The binder studied here covers a largely helical, mostly nonpolar surface on a DnaB-like helicase N-terminal domain-containing protein from Nostoc. Leucines and other hydrophobic side chains make up much of the patch, with a few polar and charged residues among them.

Target sequence: MIVIPYTYTEEPNFKPDNNRLPPCNTEAEELVLGGIFLDPNAIYQVKDRLRPEHFYIGAHKDIYQACLSVCKKGLPTGGPSGLLHVTSWLSDHDLLARIGGRNKLATLVDRTVSAVNIDSLAGLIIINANRREVIRTANELEYLAYDTQTEWTDICVAFENKTLKRKSAHREENGS

The binder is a nanobody, and it starts as: EVQLVESGGGLVQAGGSLRLSCVASGINYPLVLMAWYRQPPGNERDWVATIFAGLPSYADSVKGRFTVSRDNAKNTLYLQMNSLEPEDTATYYCWDFFGDIWGQGTLVTVSS

Predicted structure:
Amino acid sequence: MIVIPYTYTEEPNFKPDNNRLPPCNTEAEELVLGGIFLDPNAIYQVKDRLRPEHFYIGAHKDIYQACLSVCKKGLPTGGPSGLLHVTSWLSDHDLLARIGGRNKLATLVDRTVSAVNIDSLAGLIIINANRREVIRTANELEYLAYDTQTEWTDICVAFENKTLKRKSAHREENGS
Amino acid sequence: EVQLVESGGGLVQAGGSLRLSCVASGINYPLVLMAWYRQPPGNERDWVATIFAGLPSYADSVKGRFTVSRDNAKNTLYLQMNSLEPEDTATYYCWDFFGDIWGQGTLVTVSS
């Protein structure tokens, strides 16, 4: 068993590469969160463009949401006081255990060397999130192409809409 | 099971010095935020000093006299207390924020 040979008359270009990891930079995610915890002012470098949905790691998404929510209340997100506020927010929303508990937060702080210029690290997080969205769109288009009941013109419309929607979603971040 | 054990307390004359130790055992996470508190006889527990990611901070009443430090290799938090005053008499407690645990305390008595 069992390498299944290609028996088609066409070169296969649809074989999935299940071994490729999604684009992500988990180190950048950790360093941004750790930087926010080290410096009460660091979140202001990134809060206007970095969203929870940009994070690849679910725990990091929830932690960043907590940071944004604490910041929105006018409270610090960094230093001992900030850690208290963020930890309390996570506990109050039944998220603390799910993100890995207080140990996860301690690890983020311990691994972080500096809070300087976390904006550039946020850029790495955002770019990889955008790449993941391109992959998701490509997979949706691949699925539509295999569905022989889908009209060719509908595939073309979907392709245009999915690429234009990506530009529009970027603008919607600024409209809140 | 995480435990904090303080030691180094005792009786000392005013103007003297003591060094307190807090040894952490059973730790499976980094000790990045730890503090010293003290409870004078018949009073509430008061904050003394904190070390956060290597950065110390102090209550106004102890600035310049007390120094908090940590030995990462030994998982030990220290409090160097110099120029002790009778008002420093208290049971001193070590606290770990992320574990939310306290030690049993070590008594410091400063006689005039």

Residues are numbered sequentially along each chain, without an antibody numbering scheme. At the outset, the binder's CDR1 loop lies mainly against the target helix spanning R102 to D110, CDR2 meets the area around L38 and P80, and CDR3 reaches from L83 and L84 across to R102. Each mutant is built on the incumbent, the best design so far, and compared with it. All structures and outcomes here are computed, not measured, so real binding may differ.

Problem: What does V32→I do to predicted affinity for the target?

Solution: It lowers it. The binder's V32, in CDR1, rests against the target's A106, V109 and D110. Isoleucine keeps the branched, nonpolar character and adds just one carbon, yet the mutant has no reliable modelled position on the target. The fit against this helix may leave little spare room.

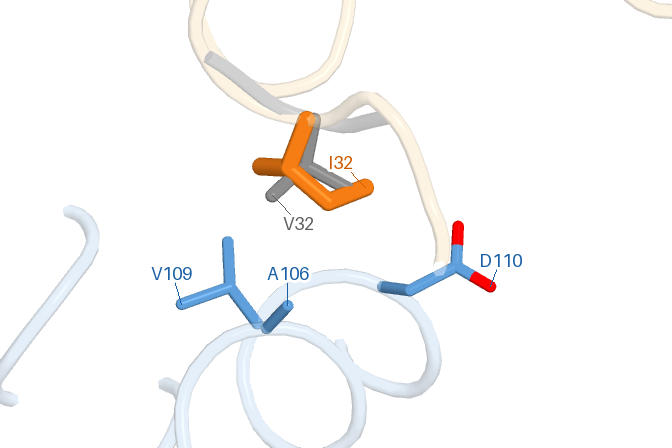
V32→I beside target A106, V109 and D110, with the old side chain gray, the new one orange and the target's residues blue. Each close-up shows one of several predicted models, with close polar atoms joined by dashes; the description keeps to bonds found in a majority of the models.

Problem: How is V32→Y expected to change the binder's affinity?

Solution: Predicted affinity falls sharply. Tyrosine puts a large ring and a hydroxyl where valine meets target A106, V109 and D110, and no dependable complex emerges. Crowding is a plausible cause, since a side chain pressed against a helix has few ways to swing clear.

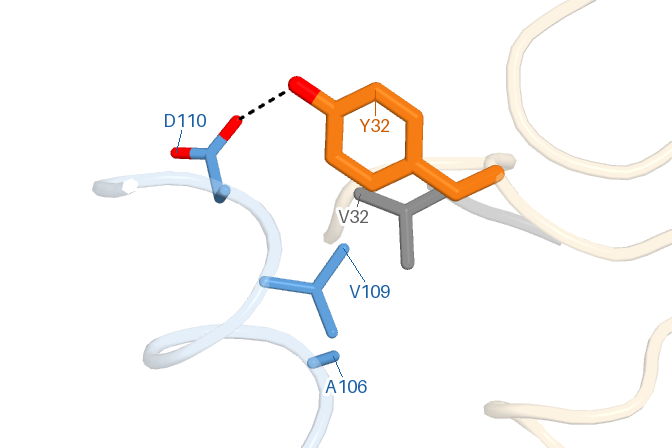
V32→Y with target A106, V109 and D110.

Problem: Is the P30→M mutant predicted to lose affinity?

Solution: Yes, it loses affinity in the model. The binder's P30 lies against target A106, T107 and D110, whereas the methionine version cannot be placed with confidence. Proline is compact and restricts the backbone, so a long, flexible replacement may both loosen CDR1 and spoil its fit.

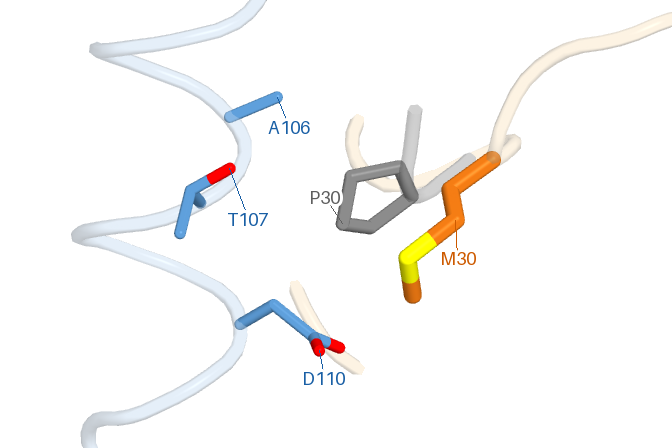
P30→M with target A106, T107 and D110.

Problem: Does F52→N retain, exceed or fall short of the incumbent's predicted binding?

Solution: It falls far short. The binder's F52, in CDR2, settles among target L38, G79, P80, L83 and V109, a nonpolar setting well suited to a phenyl ring. With asparagine, the binding geometry becomes uncertain. A small polar amide probably cannot cover the same surface.

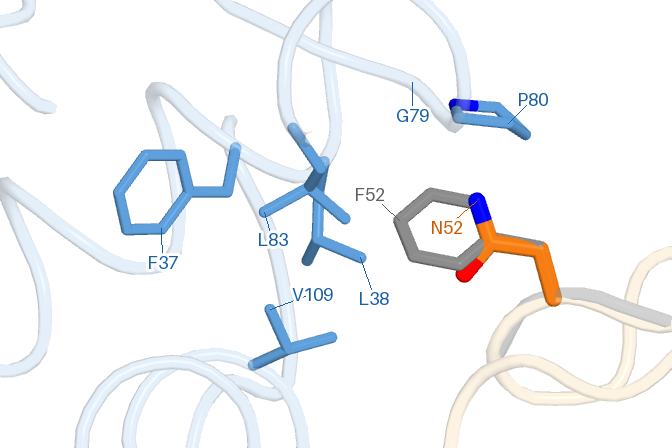
F52→N, overlaid on the earlier design's pose, with target L38, G79, P80, L83 and V109.

Problem: Is it true that F52→S leaves predicted binding unaffected?

Solution: No, it drops steeply. Serine is smaller still than asparagine, and again the model settles on no convincing arrangement. Removing the ring presumably leaves a gap beside target P80 and L83 that a short, hydroxyl-bearing side chain cannot fill.

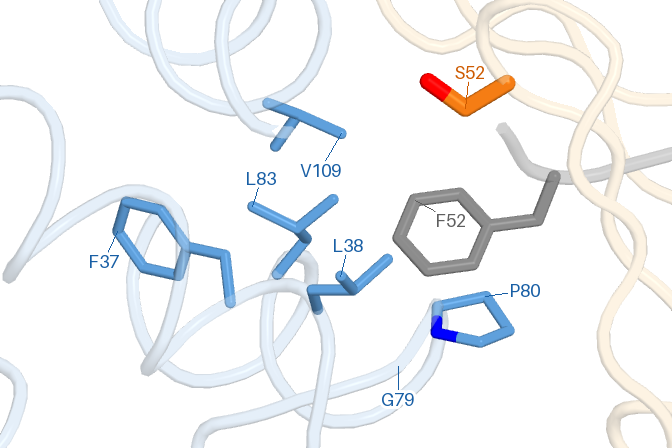
F52→S with target L38, G79, P80, L83 and V109.

Problem: Does V32→F outperform the incumbent in predicted binding?

Solution: No, it underperforms badly. Valine's fit against target A106, V109 and D110 gives way to an unresolved complex. Phenylalanine fares poorly even without tyrosine's hydroxyl, which points to size as the trouble: one extra carbon hurts at this binder position, and either ring hurts more.

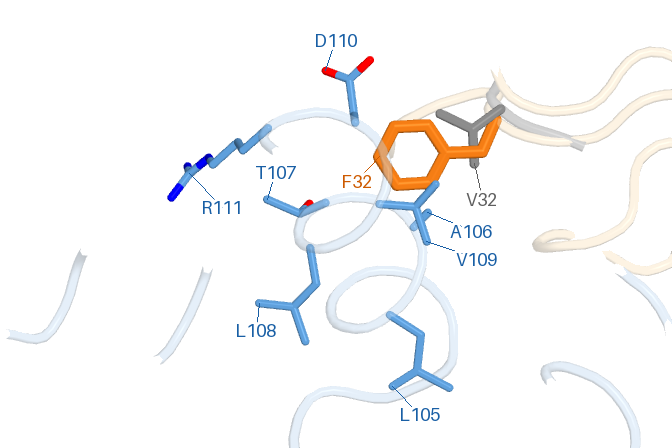
V32→F, overlaid on the earlier design's pose, with the target stretch from L105 to R111.

Problem: Say what Y29→R does to modelled affinity.

Solution: It reduces it. The binder's Y29, in CDR1, leans on target N103, and the arginine mutant yields no trustworthy placement. Trading a flat ring for a flexible, positively charged chain could weaken that contact or unsettle the loop, but the contacts do not distinguish these possibilities.

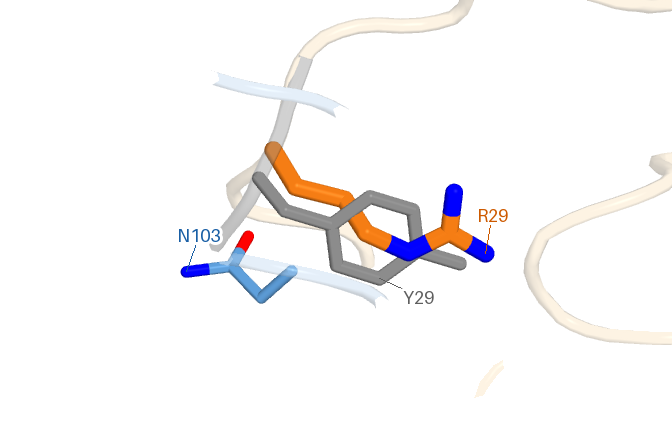
Y29→R with target N103.

Problem: What effect does F98→I have on predicted affinity?

Solution: It raises it, and the mutant becomes the incumbent. The binder's F98, in CDR3, touches target L83, R102, L105 and A106, while isoleucine keeps only A106. Its neighbors take on more: binder W95 now meets target L84, and binder F97 gains packing against T87 and R102. Meanwhile binder P30 loses A106 and binder F52 loses L83. The smaller side chain may let CDR3 seat better as a whole, even though it touches less itself.

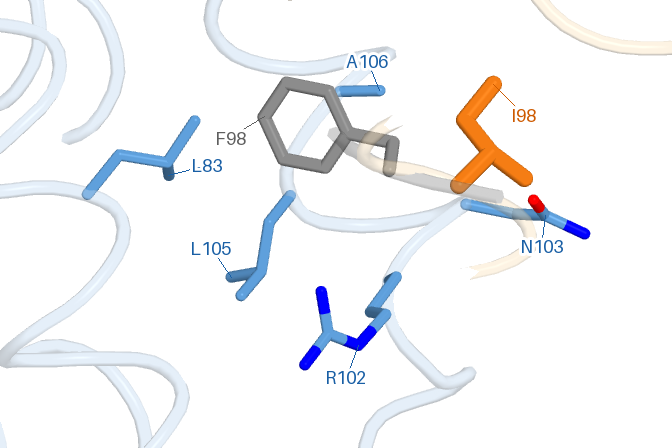
F98→I with target L83, R102, N103, L105 and A106.

Problem: Does L33→F cost the binder any predicted affinity?

Solution: No, the model shows a gain, so F33 joins I98 in the incumbent. Leucine at this CDR1 position touches only target P80. Phenylalanine keeps that contact and extends to L84, and binder F52 recovers its contact with L83. The ring seems to fill available space over a hydrophobic patch. Adjacent binder positions can thus have very different needs, as 32 and 33 face different parts of the target.

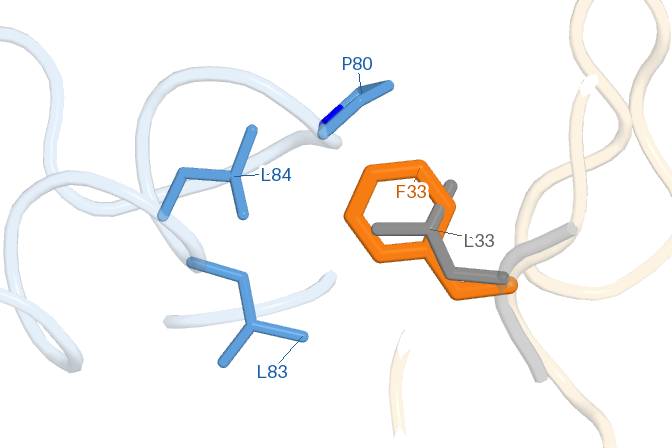
L33→F with target P80, L83 and L84.

Problem: Is F52→R expected to match, surpass or trail the incumbent's binding?

Solution: It trails by a wide margin in the prediction. The binder's F52 now sits against target G79, P80 and L83, and with arginine no clear docking arrangement remains. Arginine has ample bulk, but burying its charge on this nonpolar surface is probably costly.

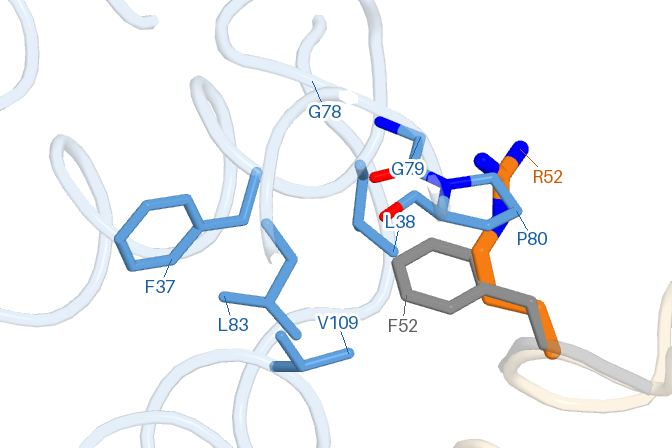
F52→R, overlaid on the earlier design's pose, with target F37, L38, G79, P80 and L83.

Problem: Would F52→G leave computed binding as it is?

Solution: No, computed binding is much weaker. Glycine removes the side chain that covers target G79, P80 and L83, and the nanobody's placement is left in doubt. Since no polar group is introduced, lost packing is a likely cause, perhaps along with a floppier CDR2.

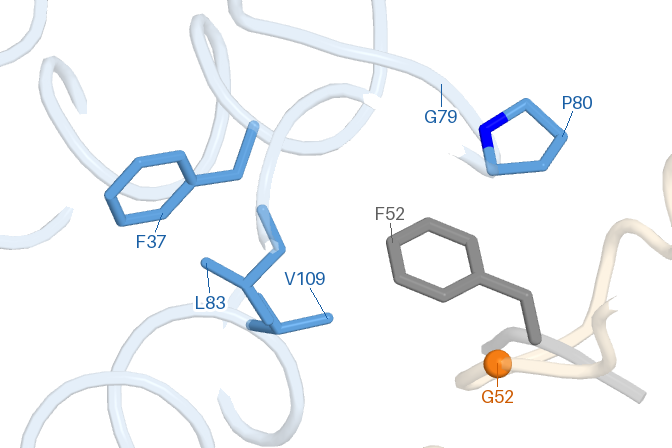
F52→G with target F37, G79, P80, L83 and V109.

Problem: Is A53→L predicted to bind better than the incumbent?

Solution: No, it is predicted to bind far worse. The binder's A53, in CDR2, only grazes target L38 and V109. Leucine would seem chemically suited to those neighbors, yet the model finds no credible complex. A light contact need not mean there is room to grow, and leucine may simply be too big here.

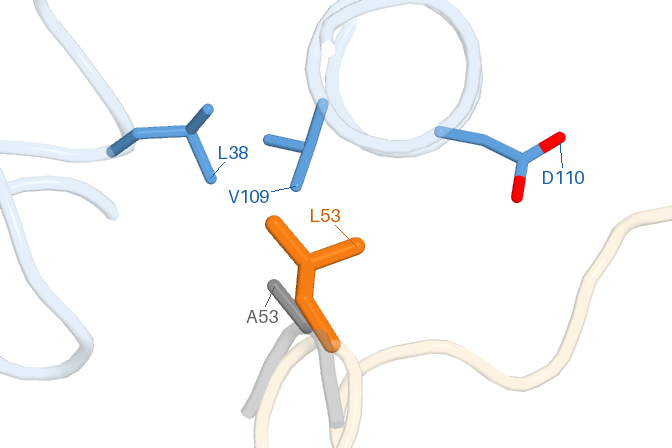
A53→L, overlaid on the earlier design's pose, with target L38, V109 and D110.

Problem: Work out what F52→Y does to predicted affinity.

Solution: It increases it, and Y52 is carried forward with F33 and I98. Tyrosine preserves the ring's packing against target G79, P80 and L83 and adds a hydrogen bond to the backbone of target F37. This likely explains why it helps where the other polar replacements hurt: it brings a polar group to a suitable partner while keeping the aromatic surface.

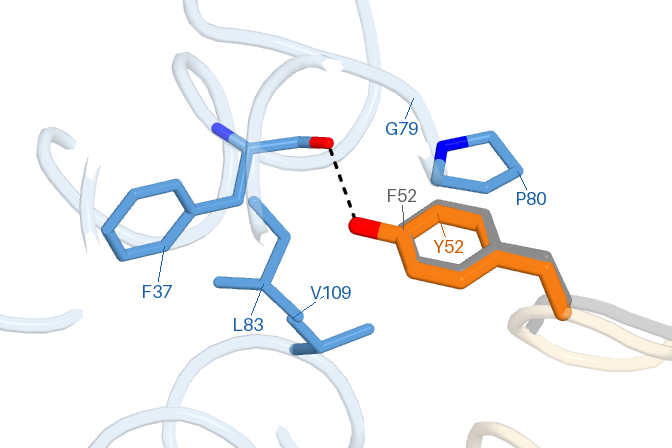
F52→Y with target F37, G79, P80, L83 and V109.

Problem: How does modelled affinity respond to W95→L?

Solution: It declines greatly. The binder's W95, at the base of CDR3, touches target L84, while leucine makes no consistent contact with the target. Binder F97 also loses its packing on L83 and T87 and its backbone hydrogen bond to R102. New contacts from binder P30 to A106 and binder I98 to R102 do not compensate. The broad tryptophan ring may act as a support that holds F97 in position.

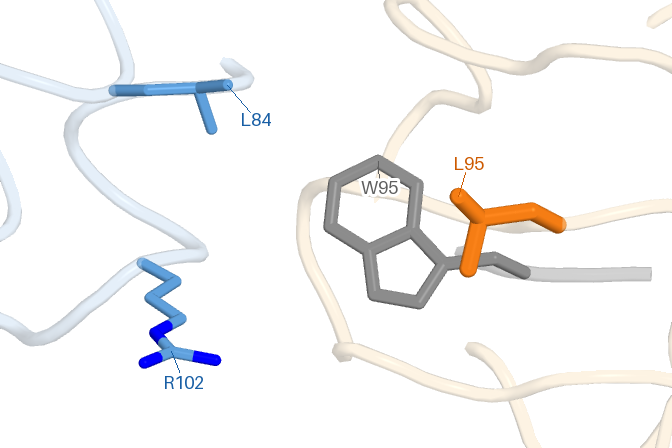
W95→L with target L84 and R102.

Problem: Is the F97→R mutant expected to lose affinity?

Solution: Yes, the predicted loss is large. The binder's F97 is nestled among target L83, L84, T87, R102, L105 and A106, and it makes a backbone hydrogen bond to R102. With arginine, the model cannot dock the binder reliably. A positive charge probably suits neither the surrounding leucines nor the like charge of R102.

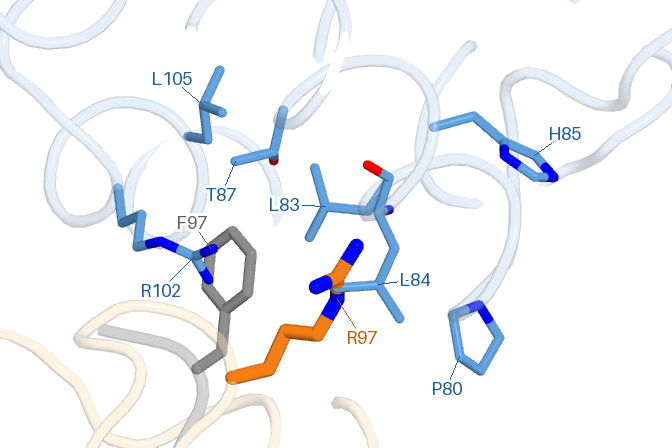
F97→R, overlaid on the earlier design's pose, with target L83, L84, T87, R102 and L105.

Problem: Does I98→V equal, exceed or fall below the incumbent in predicted binding?

Solution: It exceeds it, so the incumbent now carries F33, Y52 and V98. Isoleucine touches target A106, whereas valine lies against R102 and N103. Binder P30 regains A106 and binder T50 comes into contact with P80, although binder Y29 loses N103. As with the step from phenylalanine to isoleucine, trimming this side chain appears to let other parts of the binder settle more favorably.

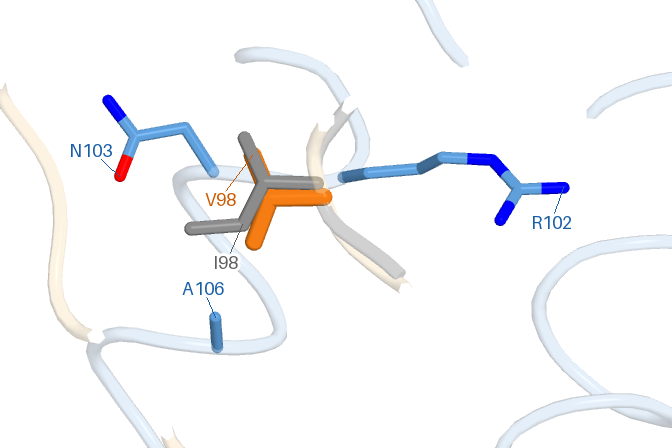
I98→V with target R102, N103 and A106.

Problem: Is predicted binding indifferent to Y52→K?

Solution: No, it weakens severely. Lysine gives up the ring that lies on target G79, P80 and L83, along with the hydroxyl suited to the F37 backbone, and the resulting complex is poorly defined. Lysine can donate hydrogen bonds too, but the series as a whole suggests that this position needs an aromatic ring first.

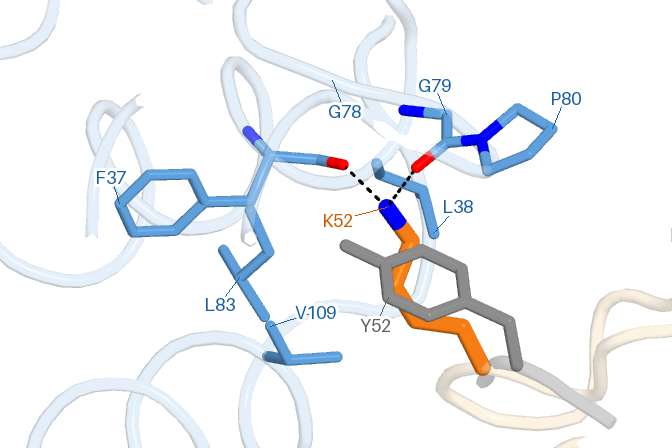
Y52→K, overlaid on the earlier design's pose, with target F37, L38, G79, P80 and L83.

Problem: Does V98→H beat the incumbent at modelled binding?

Solution: No, it does worse. Histidine keeps valine's contacts with target R102 and N103 and even adds a hydrogen bond to N103, while binder P30 loses A106. An extra hydrogen bond evidently does not guarantee a gain. The contacts alone do not settle why, but a bulkier ring may disturb the seating, in keeping with the preference for smaller side chains at this position.

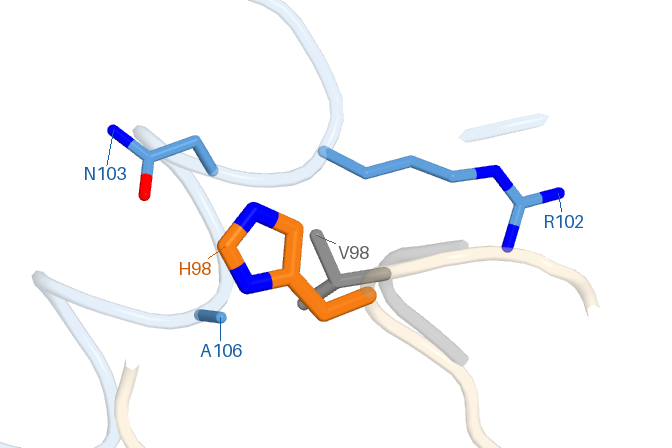
V98→H with target R102, N103 and A106.

The best design overall is L33→F + F52→Y + F98→V, with position 98 changed by way of isoleucine. It is predicted to bind far better than the starting nanobody, and its interface is modelled with confidence.

Final sequence: EVQLVESGGGLVQAGGSLRLSCVASGINYPLVFMAWYRQPPGNERDWVATIYAGLPSYADSVKGRFTVSRDNAKNTLYLQMNSLEPEDTATYYCWDFVGDIWGQGTLVTVSS

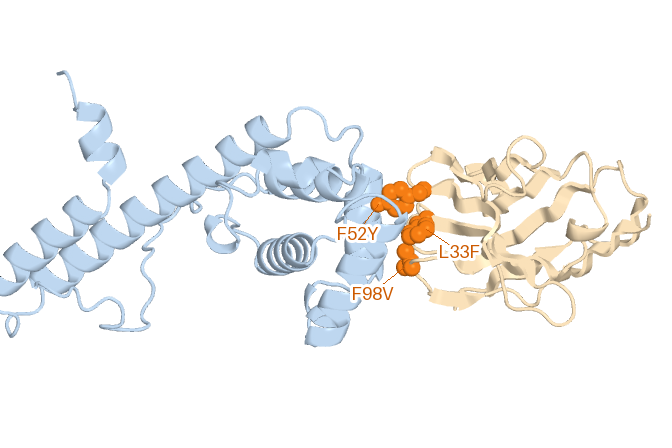
The whole final complex, with the target pale blue, the binder pale orange and the side chains that differ from the start as orange spheres.

The predictions favor a binder that covers the target's hydrophobic patch around P80, L83 and L84 with aromatic rings. Binder F33 spans that patch, with T50 also touching P80. Binder Y52 covers G79, P80 and L83 while hydrogen bonding to the F37 backbone. Binder F97 bridges from L83, L84 and T87 to R102 and L105, and its backbone bonds to R102. Tryptophan is favored over leucine at binder position 95, possibly as a support for F97, although it is not among the final model's steady contacts.

Along the target helix from R102 to D110, the predictions favor compact side chains: binder P30 against A106 and D110, V32 against A106, V109 and D110, and V98 against R102 and N103. Binder D100 also forms a salt bridge with R102 in the final model, though no mutant tests its value. The changes to avoid, by these predictions, are added bulk at binder positions 30, 32, 53 and 98, loss of the ring at 52 or 95, and a positive charge in place of the aromatic residue at 29, 52 or 97.